# A nanobody against a DUF1934 domain protein

The starting design was a 116-residue nanobody with all three CDR loops set against a largely β-stranded surface of its target, a DUF1934 domain-containing protein from Planococcaceae. All structures and binding outcomes here were computed, and none was measured in an assay.

Target sequence: MTEQAGIPIQLKIVSTFKHPGTKMTQEYHRATGTMHYRDEKRYLRFEEVTEEVTQTLVKFEGSGGFIRRRGVADMRLEFELGKQTKGHYKMHGHTMPLEVYTNRIIHSVGHDRIEYALFQDKQKMGDYTIDYYYTEGN

Starting nanobody: QVQLVESGGGLVRTGGSLRLSCAASGSLSGLYIVKWYRQAPGLQREWIATIVSGGRPEYASSVEGRFTGSRENEETVYLYLNNLEPEDTAVYYCEVYDVMSDRGYWGQGTQVTVSS

Here is the predicted structure of the unmutated complex.
Amino acid sequence: MTEQAGIPIQLKIVSTFKHPGTKMTQEYHRATGTMHYRDEKRYLRFEEVTEEVTQTLVKFEGSGGFIRRRGVADMRLEFELGKQTKGHYKMHGHTMPLEVYTNRIIHSVGHDRIEYALFQDKQKMGDYTIDYYYTEGN
Amino acid sequence: QVQLVESGGGLVRTGGSLRLSCAASGSLSGLYIVKWYRQAPGLQREWIATIVSGGRPEYASSVEGRFTGSRENEETVYLYLNNLEPEDTAVYYCEVYDVMSDRGYWGQGTQVTVSS
């Protein structure tokens, strides 16, 4: 075994969506996955089953990181606290660039939160919060 | 939960026009991908159009130049069908995919019948 396996985790994922002119909504998901440490970087890797298997990798590094999701649509969002960064989504040959503005990042034991806004062509698409709650073990 | 209702189908003569609607029970504000499909009797369902937020619409070659999709407000997406031919007779469906929630929603379809 030349590559270290990650730490098994159980995840509760809480997504909060606030689109312009609409009520805030929340979604809750449970998943199993792994957590990896590499130098000053930390990764969460997990799968969710909705209509299809969606694979997610989250990276935390310093005051930033990324979320990469591969499923019905592929999505990548880059984060840097207090800055505008890049993102995109892709579905069936259509790649749409996004702009990401990160308002807040919180890291504590068993909990990571990212609060951010997304823009497309300078138009605000919404405000989002993603919470990852995790415990070690299967 | 978003529910979708297609409407605007009907009987029309060759060369005629129709406007199909795909109405959501809630707002479609945000990152949504709208696709239109149709299914003629005895055939497989056919993709015909993709309308994305802020992106250029894409059409199947069989309908390009005749059909136009648009998103005119936060609740409804339209598909304008022009210069209809008998071969366009089908049930037309919309699908709305919400990118951020990773969820797809389907309507029940609306019948389009083109007579000679």

Residues are numbered sequentially along each chain, without an antibody scheme. In CDR1, Leu31, Ile33 and Lys35 covered a patch around the target's Tyr89 and Met91. In CDR2, Val52 rested on target Met96 and Glu58 hydrogen-bonded to target His94. CDR3 set Met100 among the target's Phe17, Tyr116, Leu118 and Tyr128, while its Arg103 paired with target Glu27. Each design was made from the template, meaning the best design so far.

## CDR1 and CDR3 around the target's Tyr89 and Met91

Engineered into the starting template, Ile33Phe + Tyr97Met + Ser101Ala greatly loosened predicted binding. The binder's Ile33 had lain against target Tyr89 and Met91, its Tyr97 against target Val72, Ala73 and Met91, and its Ser101 against target Phe17. A rigid ring at 33 may have crowded this patch, and a flexible methionine at 97 may have covered it poorly. The variant had no reliable pose, however, and no single substitution could be blamed.

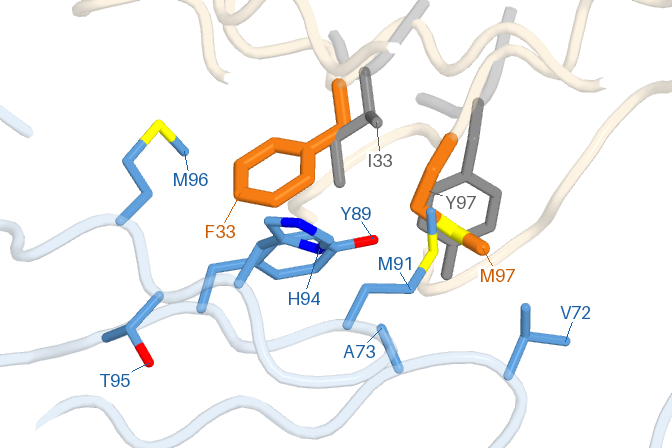
Tyr97Met and Ile33Phe near target Val72, Tyr89 and Met91, with old side chains in gray, new ones in orange and target residues in blue. Dashes in these pictures mark polar contacts in a single prediction; the discussion ignores those that don't recur across predictions.

I'd call Tyr32Leu + Arg56Lys + Tyr97Trp a heavy loser for predicted binding. Neither Tyr32 nor Arg56 of the binder had touched the target consistently, so suspicion fell on position 97, where an indole needs more room than a phenol. That remained a guess, since the complex could not be modelled with confidence and residues outside the interface can still shape a loop.

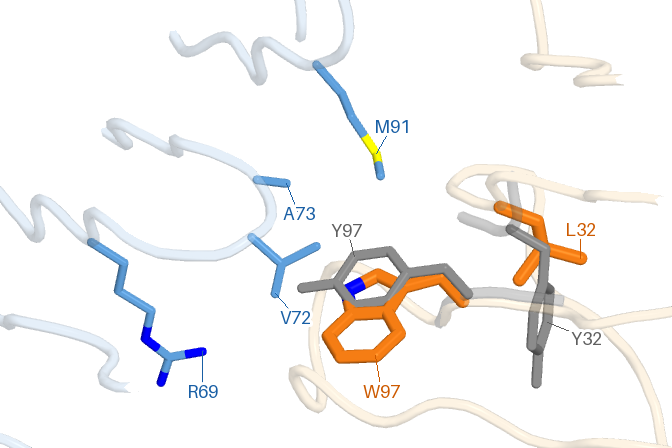
Tyr97Trp and Tyr32Leu, shown with target Arg69, Val72, Ala73 and Met91.

With Ile33Tyr + Lys35Met + Ser101Phe, affinity was expected to fall steeply. This design put aromatic rings in place of smaller side chains facing target Tyr89 and Phe17, and removed the charge from the lysine lying along target Met91 and His92. Excess bulk was a plausible cause, though no trustworthy placement emerged to confirm it.

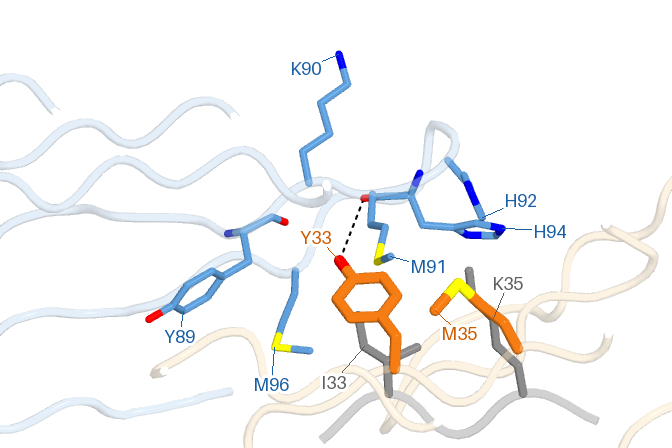
Ile33Tyr and Lys35Met beside target Tyr89, Met91 and His92.

Val99Tyr, when placed in the template, shifted modelled binding very unfavorably. The binder's valine had touched target Tyr89 while its backbone hydrogen-bonded to target Arg69. Here the loss belonged to one substitution. Although the tyrosine's position was uncertain, I inferred that a site suited to a compact, β-branched side chain could not take a long aromatic one.

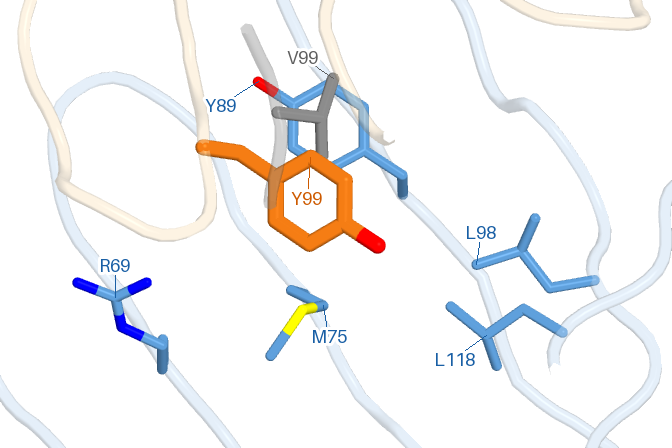
Val99Tyr among target Arg69, Met75, Tyr89 and Leu118.

Introducing Ser29Ile + Leu31Gly into the binder sharply decreased its computed affinity. Its Ser29 had hydrogen-bonded to target His19 and the backbone of Pro20, and its Leu31 had nestled against target Tyr89, Leu98 and Met125. Isoleucine has no hydroxyl to offer, and glycine both removes a hydrophobic side chain and loosens the loop. Either could have contributed, and the new contacts could not be established.

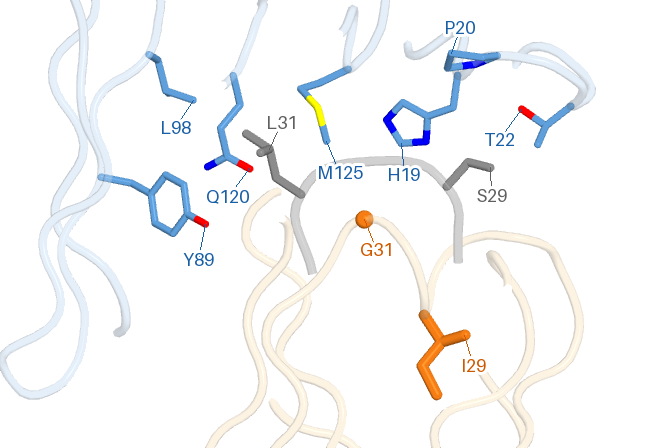
Leu31Gly and Ser29Ile laid onto the template's pose, near target His19, Pro20, Tyr89, Leu98 and Met125.

## The edge at the target's His92 and His94

Taken together, Ser29Thr + Lys35His + Glu58Leu appeared to disfavor predicted binding, though less severely than the preceding designs. Threonine retained a hydroxyl at the position facing target Pro20, but histidine lacks the reach of the lysine that had lain on target Met91 and His92, and leucine cannot reproduce glutamate's hydrogen bond to target His94. Without a dependable pose, these effects could not be separated.

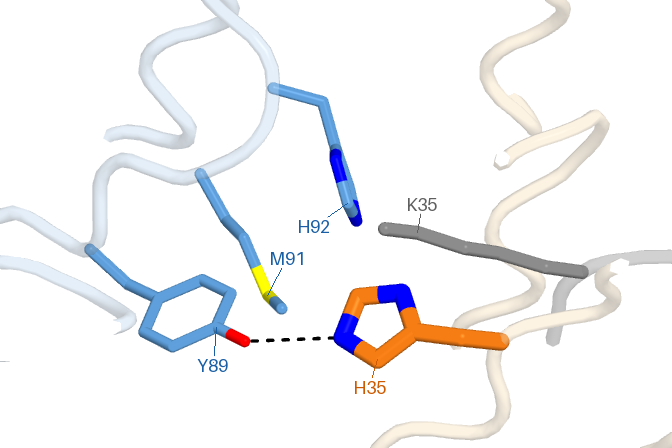
Lys35His next to target Tyr89, Met91 and His92.

Built into the template, Glu58Tyr loosened modelled binding by a wide margin. The glutamate had both leaned on target His94 and hydrogen-bonded to it, whereas the variant found no convincing fit. Tyrosine can also form hydrogen bonds, so its bulk or the missing carboxylate seemed the likelier problem.

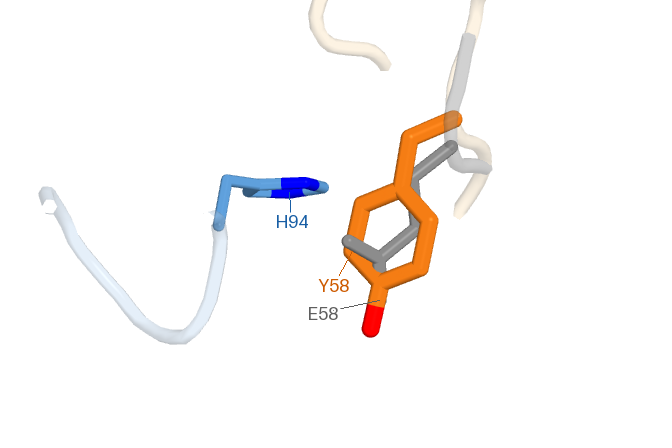
Glu58Tyr overlaid on the template's pose beside target His94.

## CDR3 and the interface around it

I'd count Met100Tyr as a major loss for predicted binding. The binder's methionine had fitted among target Phe17, Tyr116, Leu118 and Tyr128, with its backbone bonded to target Arg69. Methionine can bend to fill an irregular, aromatic-lined hollow, which a flat ring with a polar tip probably could not do. The variant's own geometry was unresolved, and the starting design remained the template.

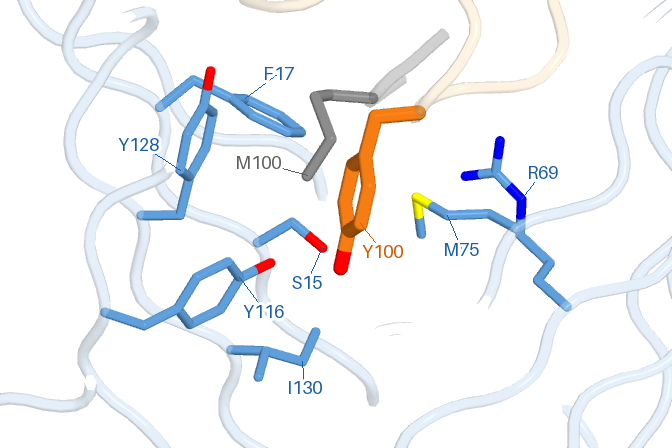
Met100Tyr superimposed on the template's pose, with target Phe17, Met75, Tyr116 and Tyr128.

With Asp102Arg + Gly104Ser, affinity was expected to increase. The binder's Asp102 had hydrogen-bonded to target Thr54 and rested on Arg69. Arginine kept those contacts, formed a salt bridge with target Glu48 and lay against Glu52. Position 104, which had only grazed target Glu51, now bonded to it through the backbone. Nearby, the binder's Tyr97 gained a hydrogen bond to target Glu52, and its Arg103 settled against target Glu51.

A long cation apparently suited this acidic patch well enough to offset its closeness to the target's positive Arg69, along with the loss of backbone bonds from binder Ser53 and Val99 and of contact with target Ala73. The substitutions shared the credit, and both went into the new template.

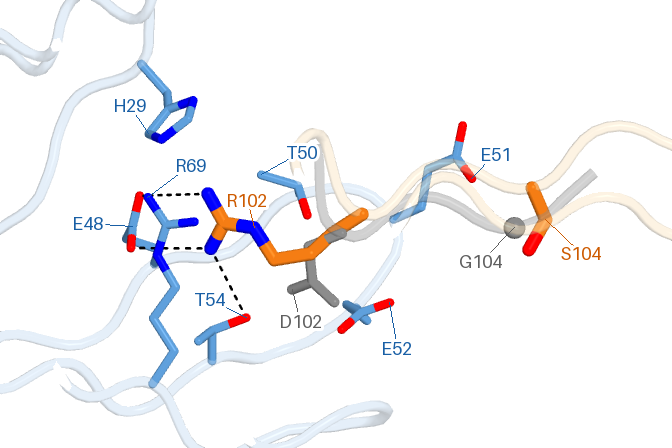
Asp102Arg and Gly104Ser with target Glu48, Glu51, Glu52, Thr54 and Arg69.

Glu58Asp, placed in CDR2 of this template, left predicted binding about where it was. The shorter side chain gave up the hydrogen bond to target His94 and only brushed that residue, which suggested that this particular bond was worth little. The template kept Glu58.

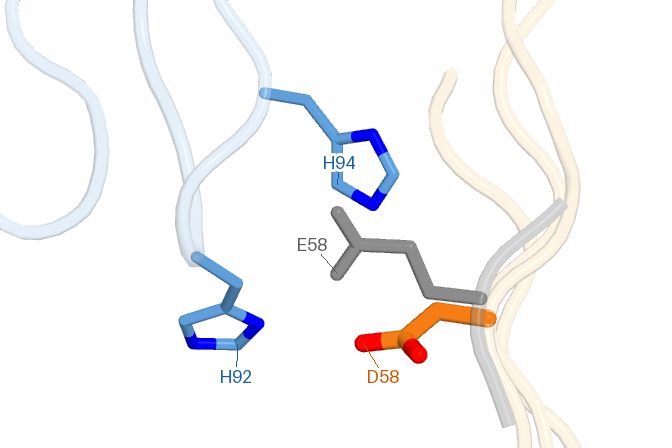
Glu58Asp near target His92 and His94.

Introducing Glu58Thr + Met100Asp + Arg103Tyr greatly decreased computed affinity and left no credible pose. Aspartate put a charge where the binder's Met100 had occupied a hydrophobic pocket, which by now included target Met75. Tyrosine could not replace the salt bridges from binder Arg103 to target Glu27 and Glu51, and threonine removed the acid facing target His94. Burying a carboxylate looked especially costly, but this design did not isolate it.

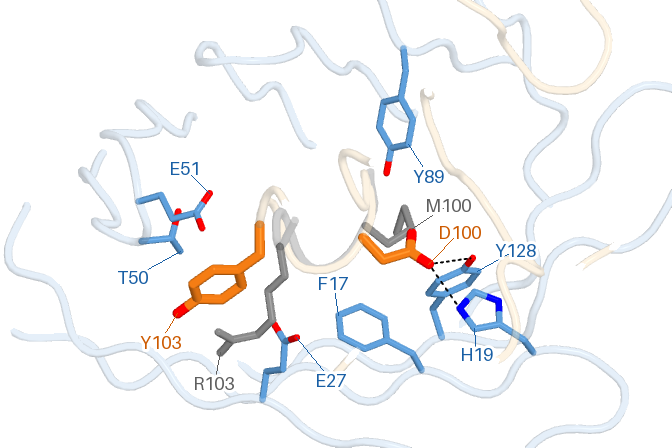
Met100Asp and Arg103Tyr with target Phe17, Glu27, Glu51 and Tyr128.

Taken on its own, Arg102Gly appeared to disfavor modelled binding strongly. The salt bridge to target Glu48 and the hydrogen bond to Thr54 disappeared, leaving a glancing contact with Arg69. The binder's Tyr97 also lost its hold on target Glu52, though it regained Ala73, and its Arg103 no longer lay against target Glu51. The arginine therefore seemed to support its neighbors as well as making its own contacts, and it stayed.

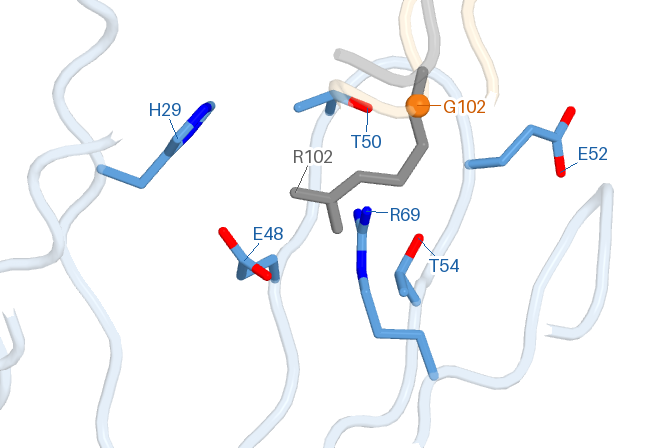
Arg102Gly facing target Glu48, Glu52, Thr54 and Arg69.

## The surface from the target's Met91 to Gln120

Engineered into the template, Lys35Gln roughly preserved predicted binding. Lysine had lain along target Met91 and His92, whereas glutamine hydrogen-bonded to His92. This looked like an even trade, implying that the positive charge was dispensable. The substitution was not carried forward.

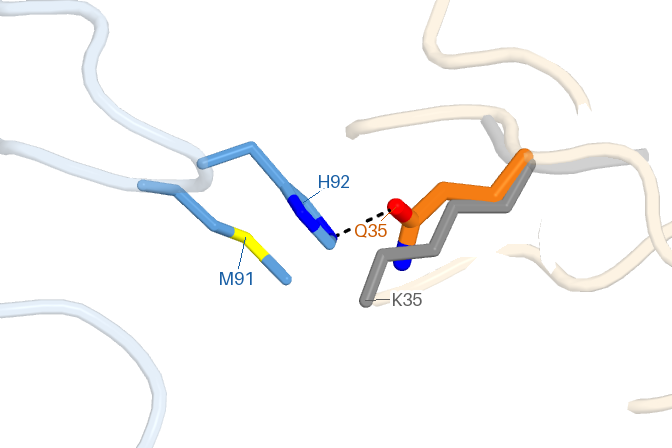
Lys35Gln beside target Met91 and His92.

I'd call Ser53His + Tyr97Ile + Arg102Lys a loser for computed binding. The binder's His53 engaged target Gln120, which serine had hardly reached, and its Lys102 kept the salt bridge to target Glu48 but lost the hydrogen bond to Thr54. Isoleucine at 97 touched only target Val72, giving up Glu52 and Met91. The binder's Ile33 and Val99 also came away from target Tyr89, and its Glu95 ended up near the like-charged target Glu51. These scattered costs presumably outweighed the new contact, and the template was unchanged.

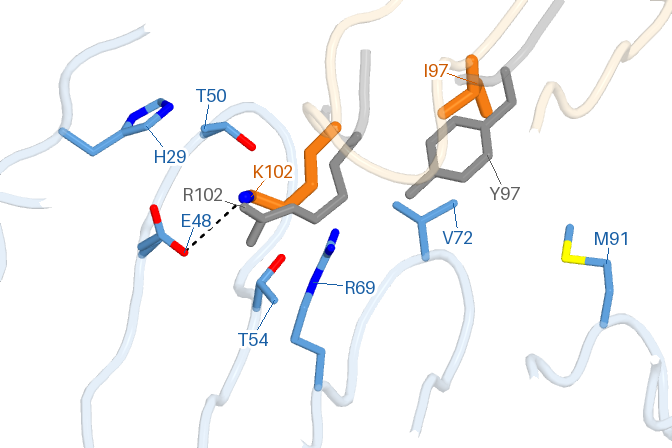
Arg102Lys and Tyr97Ile with target Glu48, Thr54, Val72 and Met91.

With Val52Phe + Gly54Ser + Glu58Asp, affinity was predicted to rise. Valine had touched only target Met96, while phenylalanine spanned Met91, His94 and Met96. The binder's Asp58 now both hydrogen-bonded to target His94 and rested on it, and its unchanged Ser53 gained hydrogen bonds to target Tyr89 and Gln120. Serine at 54 remained as peripheral as glycine had been. Since Glu58Asp alone had been neutral, the wider coverage by the ring was an attractive explanation, but it was never tested separately. All three substitutions entered the template.

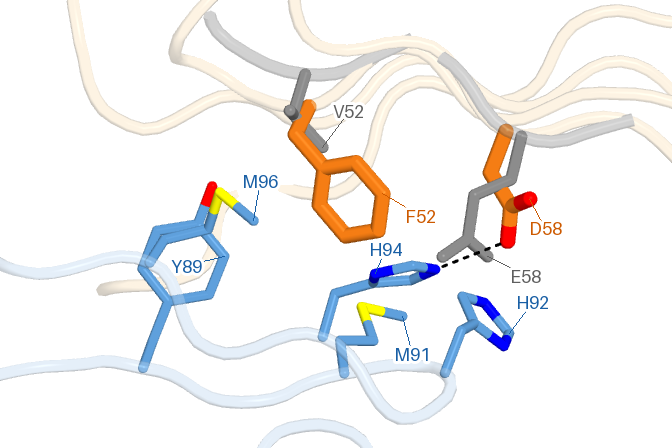
Val52Phe and Glu58Asp against target Met91, His94 and Met96.

## The strands bearing the target's Phe17 and Glu27

Ser101Arg, when placed in that template, shifted predicted binding favorably. Serine had simply touched target Phe17. Arginine kept that contact and reached farther, making a hydrogen bond to target Thr25 and a salt bridge to Glu27. Its aliphatic stem and charged tip seemed well matched to an aromatic residue with an acid just beyond. Elsewhere, the binder's Arg56 gained contact with target Met96, while its Phe52 lost target Met91. The substitution was kept.

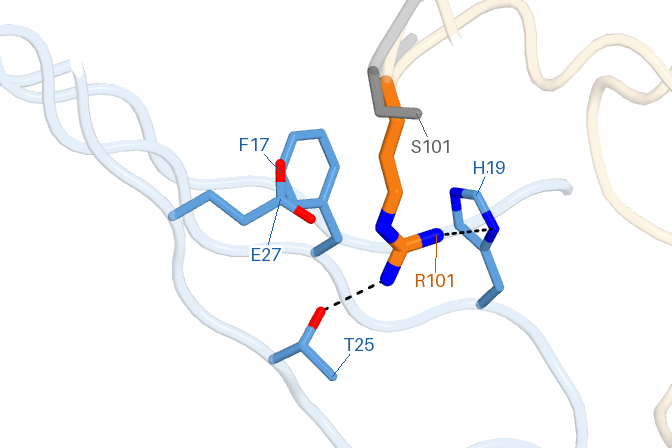
Ser101Arg with target Phe17, His19, Thr25 and Glu27.

## The whole interface

The best design carried Val52Phe + Gly54Ser + Glu58Asp + Ser101Arg + Asp102Arg + Gly104Ser. It was predicted to bind far better than the starting nanobody, and its interface was modelled with confidence.

Final nanobody: QVQLVESGGGLVRTGGSLRLSCAASGSLSGLYIVKWYRQAPGLQREWIATIFSSGRPDYASSVEGRFTGSRENEETVYLYLNNLEPEDTAVYYCEVYDVMRRRSYWGQGTQVTVSS

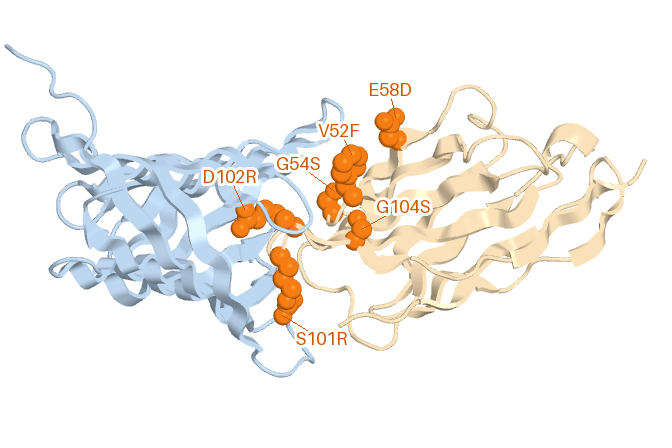
The final complex, with the target in pale blue, the binder in pale orange and the side chains that differ from the start as orange spheres.

The predictions favored a binder with a closely fitted hydrophobic center: flexible Met100 in the target's aromatic pocket, aliphatic Leu31, Ile33 and Val99 around target Tyr89, and Tyr97 linking target Val72 and Met91 to Glu52. Beside that center, they favored long, positive side chains, with arginines at binder positions 101 to 103 reaching the target's Glu27, Glu48, Glu51 and Glu52. In CDR2, the preferred combination set Phe52 and Asp58 against the target's His94 and Met96 patch, with Ser53 supplying hydrogen bonds. Binder position 58 accepted either acid, and position 35 either lysine or glutamine.

The clearest things to avoid in the binder were tyrosine at 58, 99 or 100 and glycine at 102. Rings at 33, replacements for Tyr97, glycine at 31 and a charge at 100 also looked unfavorable, though they were seen only alongside other substitutions. Overall, predicted binding improved when the central side chains were left intact and those around them reached farther across the target.